# Side-chain substitutions in a minibinder against a cupin protein

The starting design is a 94-residue minibinder that lays its β-sheet against an (S)-ureidoglycine aminohydrolase cupin domain-containing protein from Hyphomicrobiales.

Target sequence: MTLHRLDPSAAEPIIEPVAADRVLAGAPQTIVRVTYDAPAERLCAGEWEAGVGTWRVSYEEWEYCLVTAGRCIVTGDDGTRIEAGPGDSFVLEPGFSGTWEVVEPMRKHWVIRTP

Starting binder: MTEEEARKIVEDIIAKPKFEELDENLEEVENDKDLKILDLQKYIGEDGSVWMATFETKSGKPFYINVSENGDVYFVYNGKVYKYDPNEKVFRRR

A model of the two together, with the target as the first chain:
Amino acid sequence: MTLHRLDPSAAEPIIEPVAADRVLAGAPQTIVRVTYDAPAERLCAGEWEAGVGTWRVSYEEWEYCLVTAGRCIVTGDDGTRIEAGPGDSFVLEPGFSGTWEVVEPMRKHWVIRTP
Amino acid sequence: MTEEEARKIVEDIIAKPKFEELDENLEEVENDKDLKILDLQKYIGEDGSVWMATFETKSGKPFYINVSENGDVYFVYNGKVYKYDPNEKVFRRR
């Protein structure tokens, strides 16, 4: 099949607290729902939710993000900064290192390509 | 699914965890003979419930396993998700 409907409500939630050694503020927890899983193509897509908090991130993957609810601020160690709310999109490239701040409980759709 | 059922599923898996592809963190998990559940919590949402087990390796790094209502099992670390294959008894990166 070459056409797929992506439906987060049909996907199992996968819950992860942000590990304490990465947390800068709050007690953030994430919920991931995988809606498209194509490991042979090194592609995966889904929905992600997070509560209020700030934590360090580093990326080995390429990721496209589309915010659908809430608000975040993503800041690179090089000082680049993006504030995003519903309808805003951005890309994180392999090698990105910085912080993710969730200002209002947020939801995004995402697509990753693993190395 | 009951707490006892979820605990048994997780305990059986962490007795000998295996990953299809390894990195240094997952090697630490595979090689730790003393893994045990530090915490087991149930999360109830609109579309069902999930059990989340918390582990630490000897180095103190936390890792998580989710057991979904239908019995699927996921190993989760730093945003990386691995799905358990119950036939081959191995976690595979999604």

The sheet mainly covers target residues Glu12 to Pro17, where two isoleucines lie between glutamates and prolines. Binder loops reach out to the target's Arg22, Arg33 and Asp37. Every structure and outcome here is a computed prediction, with no binding measurement behind it. Each round modifies the best design so far, the incumbent, and is compared with it.

## 1. p.Gly48Phe

Binder Gly48, on strand 2, has no steady target contact. Phenylalanine leaves predicted stability about the same and is not kept. The ring rests on target Pro13, apparently too little to matter here.

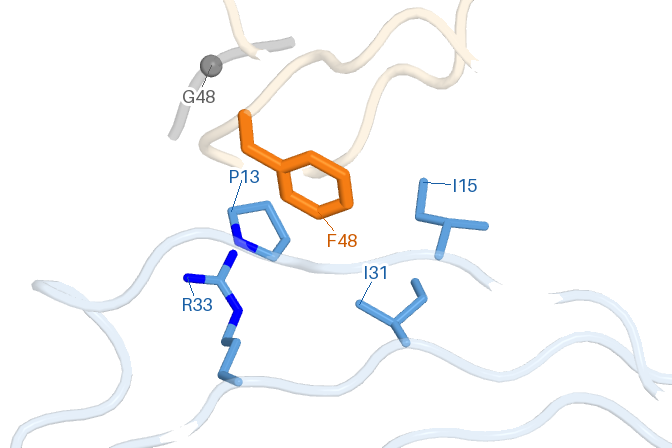
p.Gly48Phe near target Pro13, Ile15, Ile31 and Arg33, with the old residue gray, the new orange and the target blue. In every panel, a dashed line is a polar contact in that particular model; the text counts only contacts that most of the models share.

## 2. p.Tyr64Leu and p.Arg94Asn

Binder Tyr64, on strand 3, covers target Glu16 and Pro17, while loop residue Arg94 meets target Val34 and forms a salt bridge with Asp37. The pair is predicted to destabilize the complex and is dropped. No reliable pose emerges, and losing either the ring or the charge could be responsible.

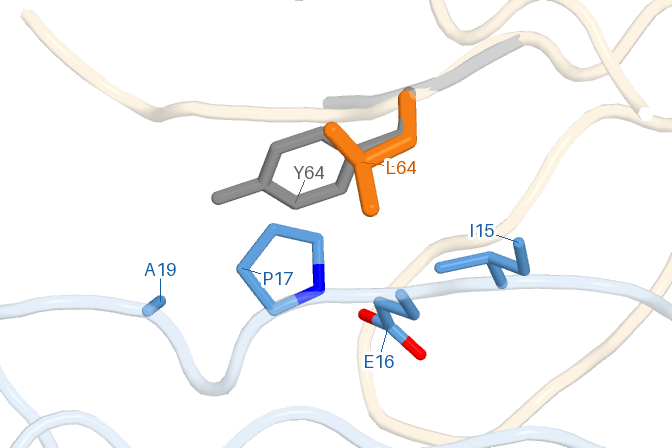
p.Tyr64Leu, overlaid on the earlier pose, beside target Ile15, Glu16, Pro17 and Ala19.

## 3. p.Tyr64Lys and p.Ser68Asn

The same tyrosine changes along with binder Ser68, which hydrogen-bonds to target Glu12 from strand 3. By the model, this variant is less likely to bind, so the incumbent stays. Its placement is uncertain. Lysine may cover proline poorly, but its effect cannot be separated from the asparagine's.

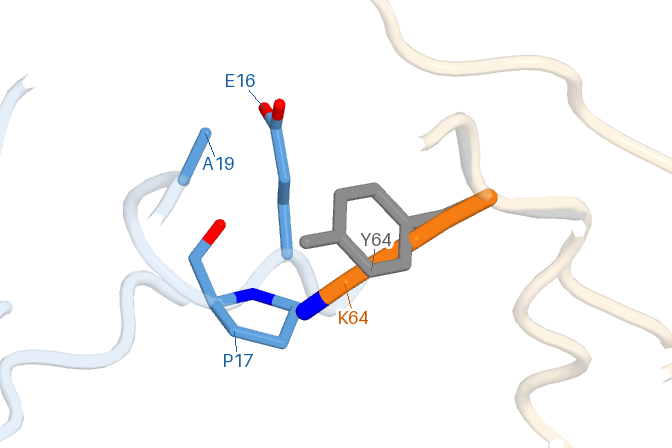
p.Tyr64Lys, overlaid on the earlier pose, beside target Glu16, Pro17 and Ala19.

## 4. p.Val76Ala and p.Asn78Tyr

Binder Val76, on strand 4, touches target Ile14 and Glu16. Loop residue Asn78 hydrogen-bonds to target Arg22 and, through its backbone, Glu16. Together the substitutions are predicted to stabilize the complex greatly, and both carry forward.

Tyr78 keeps the backbone bond, lies across target Ala19, Asp21 and Arg22, and hydrogen-bonds to Asp21. Ala76 retains only the Glu16 contact. The ring's reach onto the target's short helix is a plausible reason, though neither substitution is tested alone.

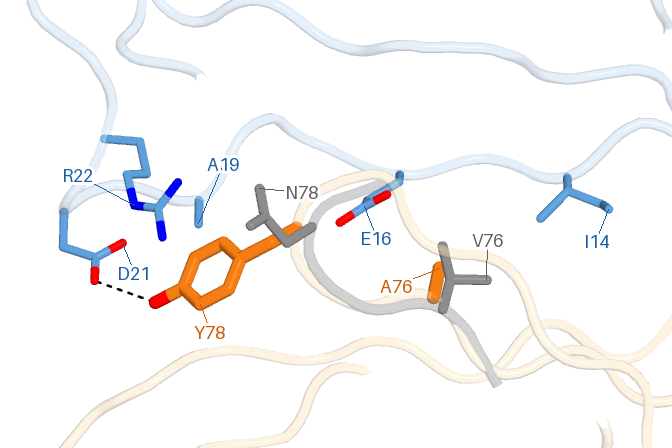
p.Asn78Tyr and p.Val76Ala with target Ile14, Glu16, Ala19, Asp21 and Arg22.

## 5. p.Tyr77Ile

Binder Tyr77, on strand 4, only grazes target Glu16. With isoleucine the design is far less likely to bind, by the model, and is set aside. It has no dependable pose, and so marginal a contact does not explain the loss.

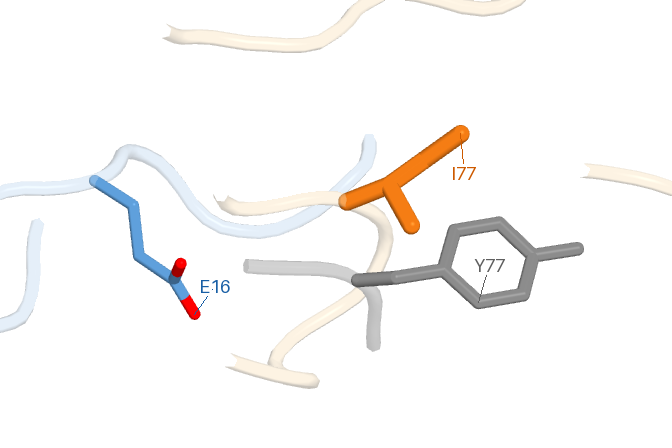
p.Tyr77Ile beside target Glu16.

## 6. p.Met52Gly

Binder Met52, on strand 2, lies against target Ile15 and Pro17. Glycine is predicted to destabilize the complex severely and is rejected.

Gly52 hardly reaches either residue, and the binder shifts. Its Gln41 and Tyr43 gain contacts, but links to target Glu12, Ala19 and Arg42 are lost. Methionine probably fills a hydrophobic space that helps seat the sheet, and glycine also tends to weaken strands.

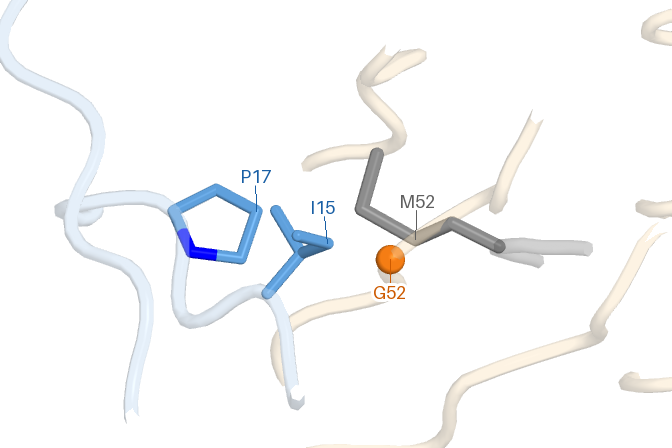
p.Met52Gly beside target Ile15 and Pro17.

## 7. p.Asn70Lys

From a binder loop, Asn70 hydrogen-bonds to target Glu12. The lysine variant is more likely to bind, by the model, and becomes the incumbent.

Lys70 only brushes Glu12 in this structure, and binder Glu21 loses its salt bridge to target Arg42, so contacts explain little. A positive charge may ease the repulsion between Glu12 and the binder's nearby Asp72.

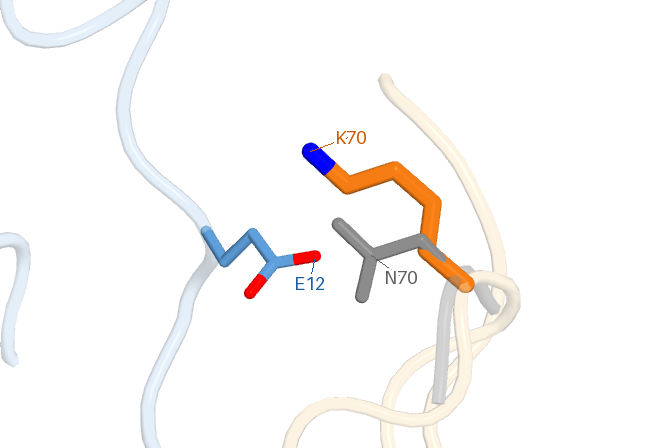
p.Asn70Lys beside target Glu12.

## 8. p.Tyr77Ile

Binder Tyr77, still at the fringe of target Glu16, is replaced again, now with Lys70 present. The substitution is predicted to stabilize the complex and is kept.

Ile77 scarcely meets Glu16 either, although binder Glu21 regains its bridge to target Arg42. Local contacts do not account for the reversal from round 5, which warns that a result may depend on the surrounding sequence.

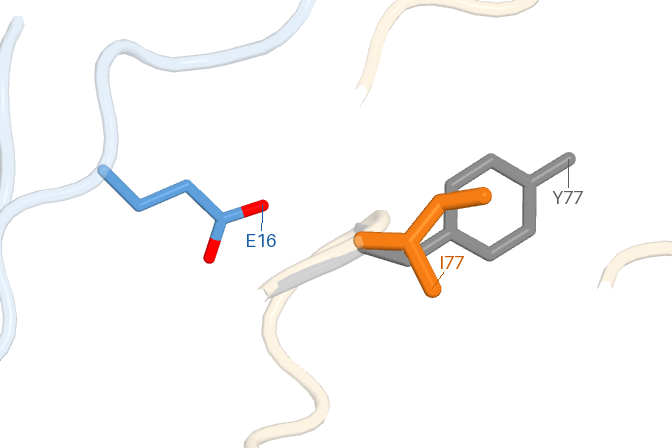
p.Tyr77Ile next to target Glu16.

## 9. p.Tyr64Phe and p.Lys70Met

Binder Tyr64 covers target Glu16 and Pro17, and in this incumbent Lys70 forms a salt bridge with target Glu12. Changing both makes binding far less likely, by the model, and neither is retained. The variant cannot be placed reliably. The lost charge is a reasonable suspect, but the tyrosine hydroxyl disappears too.

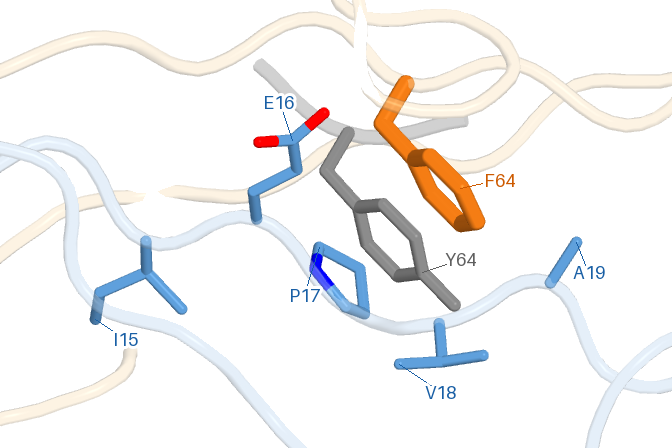
p.Tyr64Phe beside target Ile15 through Ala19.

## 10. p.Met52Val and p.Tyr78Arg

Binder Met52 contacts target Ile15 and Pro17, while Tyr78 spans target Ala19, Asp21 and Arg22. A large destabilization is predicted, so the incumbent stands.

Val52 keeps both partners, but Arg78 pairs instead with target Glu60 and Glu61. The pose shifts, adding a salt bridge to target Asp37 and breaking those to Arg33 and Arg42. The new charge pairs seem a poor trade, though the shorter valine may also contribute.

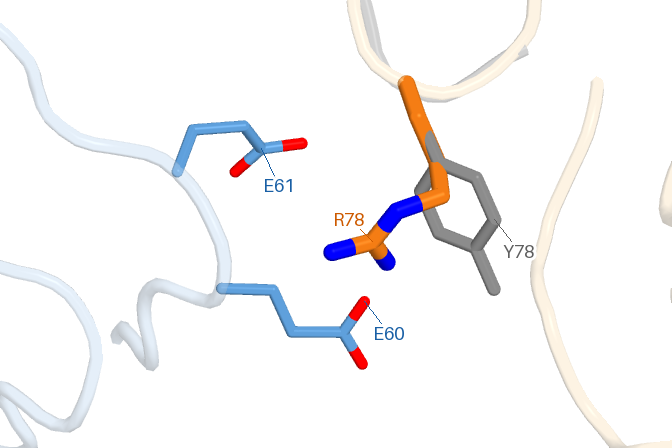
p.Tyr78Arg with target Glu60 and Glu61, the old binder overlaid on the new pose.

## 11. p.Tyr64Glu and p.Arg94Asn

These replace the binder's ring over target Glu16 and Pro17 and its salt bridge to target Asp37. By the model the variant is much less likely to bind, and it is discarded. No trustworthy pose results. Glutamate near Glu16 could add repulsion, which would fit a larger loss than with leucine in round 2, although the incumbents differ.

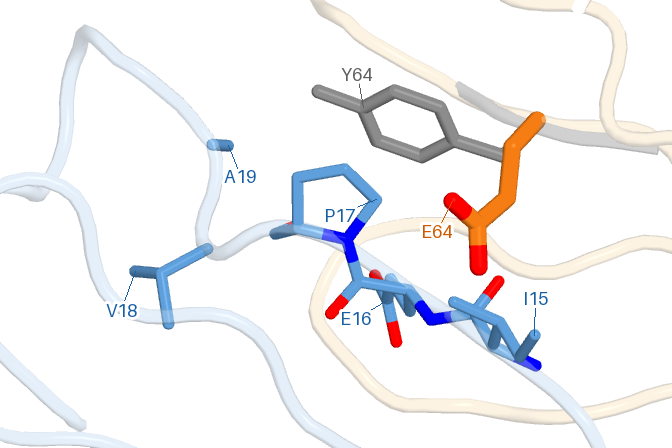
p.Tyr64Glu, overlaid on the earlier pose, beside target Ile15 through Ala19.

## 12. p.Gly45Val and p.Gly48Phe

Neither binder glycine, on strands 1 and 2, contacts the target steadily. The pair is predicted to stabilize the complex, and both join the incumbent.

Val45 meets target Pro13, Ile15 and Ile31, while Phe48 lies along Ser9 through Pro13. Binder Glu46 takes over the target Arg33 salt bridge from Asp47. Added nonpolar packing probably helps. Since Phe48 alone is neutral in round 1, the gain may need Val45 or the intervening changes.

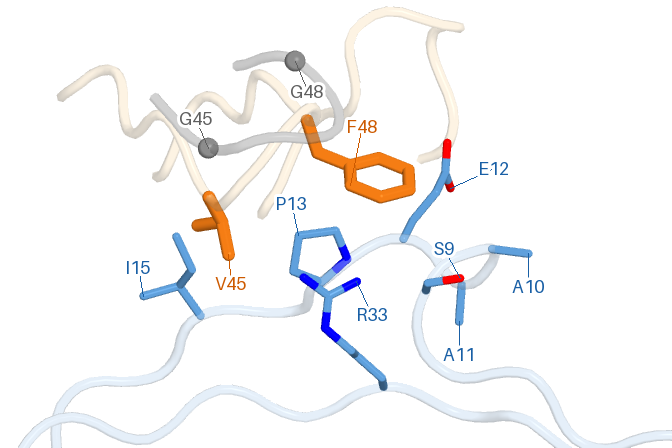
p.Gly48Phe and p.Gly45Val with target Ser9 through Pro13, Ile15 and Arg33.

## 13. p.Tyr64Phe and p.Ile77Val

Binder Tyr64 rests on target Glu16 and Pro17, and Ile77 skims Glu16. The variant is about as likely to bind, by the model, and is not adopted. Both positions keep their contacts, suggesting that the ring at 64 matters more than its hydroxyl. That points toward p.Lys70Met in round 9, without proving it.

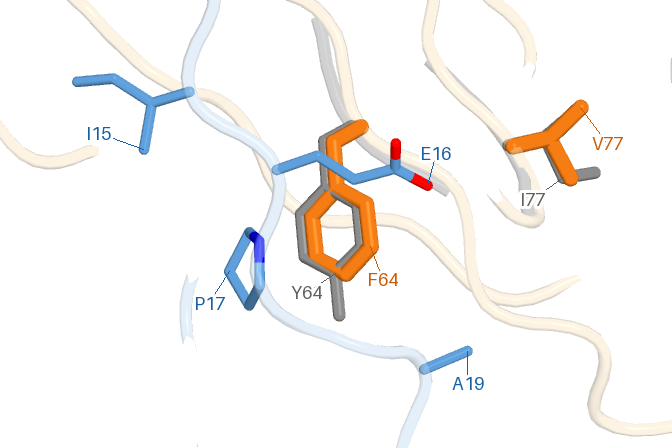
p.Tyr64Phe and p.Ile77Val with target Ile15, Glu16, Pro17 and Ala19.

## 14. p.Arg94Leu

Binder Arg94 touches target Val34 and pairs with Asp37. Predicted stability is essentially unchanged with leucine, so arginine stays. Leu94 makes only glancing contact with target Ile14, Val34, Asp37, Cys44 and Ile112, so the salt bridge appears dispensable.

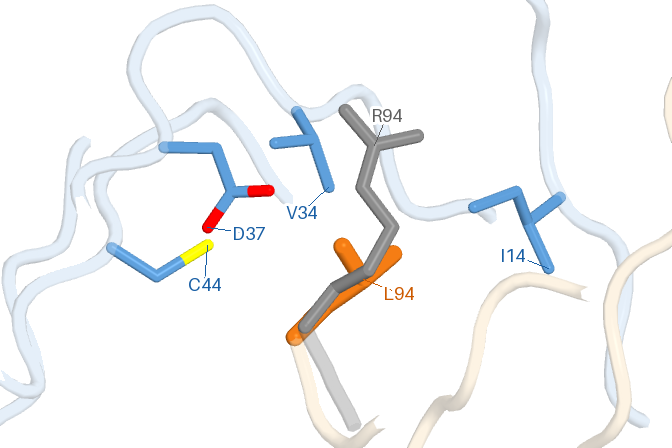
p.Arg94Leu near target Ile14, Val34, Asp37 and Cys44.

## 15. p.Arg94Lys

The same arginine, beside target Val34 and Asp37, becomes lysine. Binding is neither more nor less likely, by the model, and the incumbent remains. Lysine preserves the packing and the salt bridge. This tolerance suggests that position 64 drives the losses in rounds 2 and 11, though Asn94 is never tested alone.

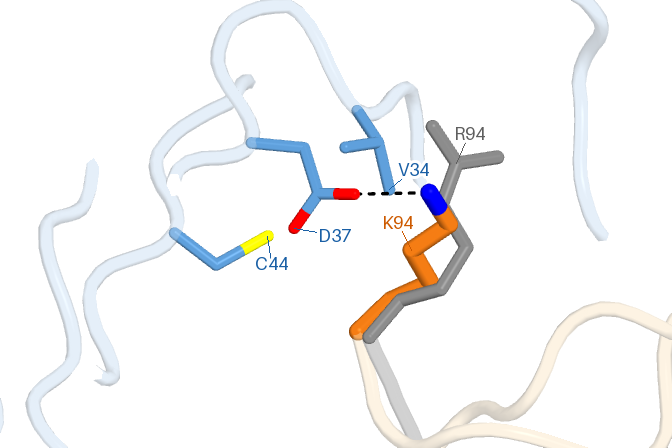
p.Arg94Lys near target Val34, Asp37 and Cys44.

## 16. p.Ser68Arg

Binder Ser68 sits against target Glu12 and hydrogen-bonds to it. Arginine is predicted to destabilize the complex strongly and is not kept.

Arg68 forms a salt bridge with Glu12 and bonds to its backbone, yet binder Val45 loses target Ile15 and Ile31. The bulkier side chain may gain its charge pair at the expense of more valuable hydrophobic packing.

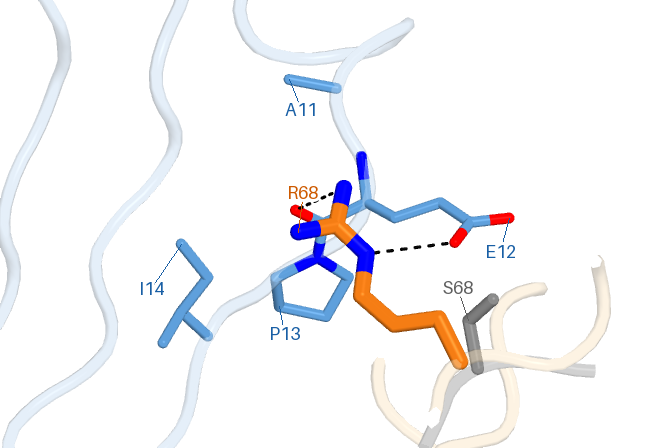
p.Ser68Arg beside target Ala11 through Ile14.

## 17. p.Asn66Phe

Binder Asn66, on strand 3, touches target Ile14 and Ile15 and hydrogen-bonds to the Ile15 backbone. Phenylalanine makes the design far less likely to bind, by the model, and is rejected. The pose is unresolved. The ring cannot supply that hydrogen bond and may be too large for the site.

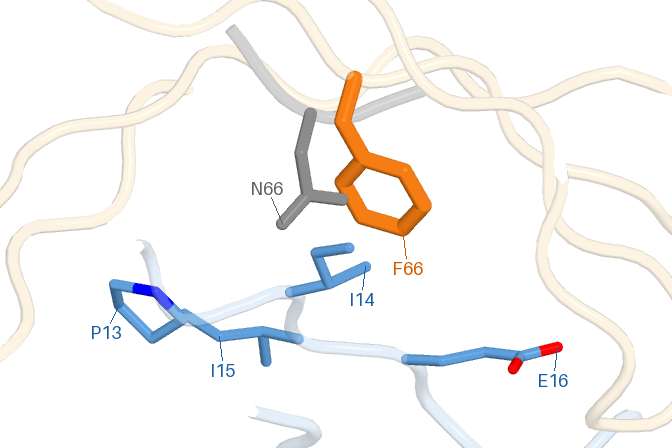
p.Asn66Phe beside target Pro13 through Glu16.

## 18. p.Asn66Arg and p.Tyr74Lys

Binder Asn66, the partner of the target Ile15 backbone, changes along with Tyr74, which hydrogen-bonds to target Glu12 and covers Ile14 from strand 4. The pair is predicted to destabilize the complex sharply, leaving the incumbent in place. No convincing pose is found. A need for compact, polar Asn66 would fit both this round and round 17, but losing Tyr74 may matter too.

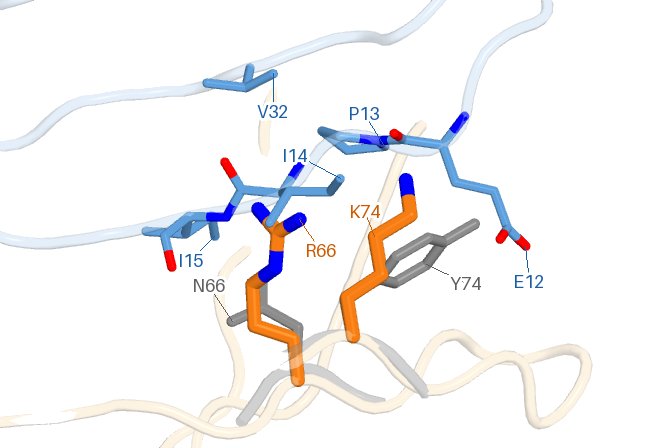
p.Asn66Arg and p.Tyr74Lys, overlaid on the earlier pose, with target Glu12 through Ile15 and Val32.

## What the predictions favor

The best design is the incumbent from round 12, carrying p.Gly45Val, p.Gly48Phe, p.Asn70Lys, p.Val76Ala, p.Tyr77Ile and p.Asn78Tyr. By the model it is far more likely to bind than the start, and its interface is confidently placed.

Final binder: MTEEEARKIVEDIIAKPKFEELDENLEEVENDKDLKILDLQKYIVEDFSVWMATFETKSGKPFYINVSEKGDVYFAIYGKVYKYDPNEKVFRRR

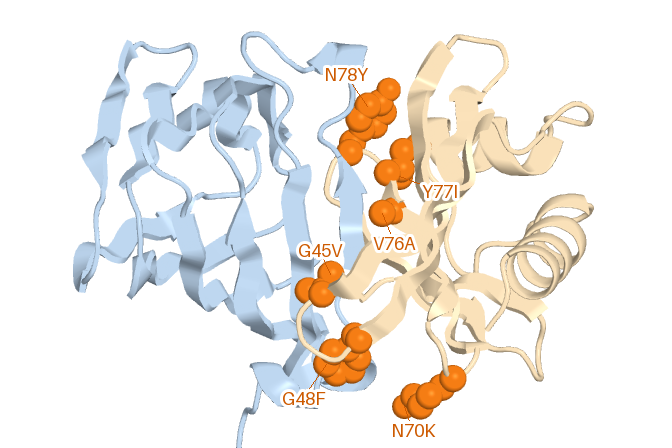
The final complex, with the target pale blue, the binder pale orange and side chains that differ from the start as orange spheres.

The predictions favor close nonpolar coverage of target Pro13, Ile15 and Pro17, supplied by binder Met52, an aromatic ring at 64, and Val45 together with Phe48. Within that surface, binder Asn66 provides a compact hydrogen-bonding partner for the target backbone. Around target Glu12, they favor a small polar residue at binder position 68 and a positive one at 70. Toward the short helix at target Asp21 and Arg22, they favor binder Tyr78, tested together with Ala76. Binder position 94 is fairly tolerant, while 77 depends on context.

They argue against stripping the side chain from binder position 52, losing the ring at 64, or adding bulk at 66 or 68. They also disfavor new salt bridges that come at the cost of established packing.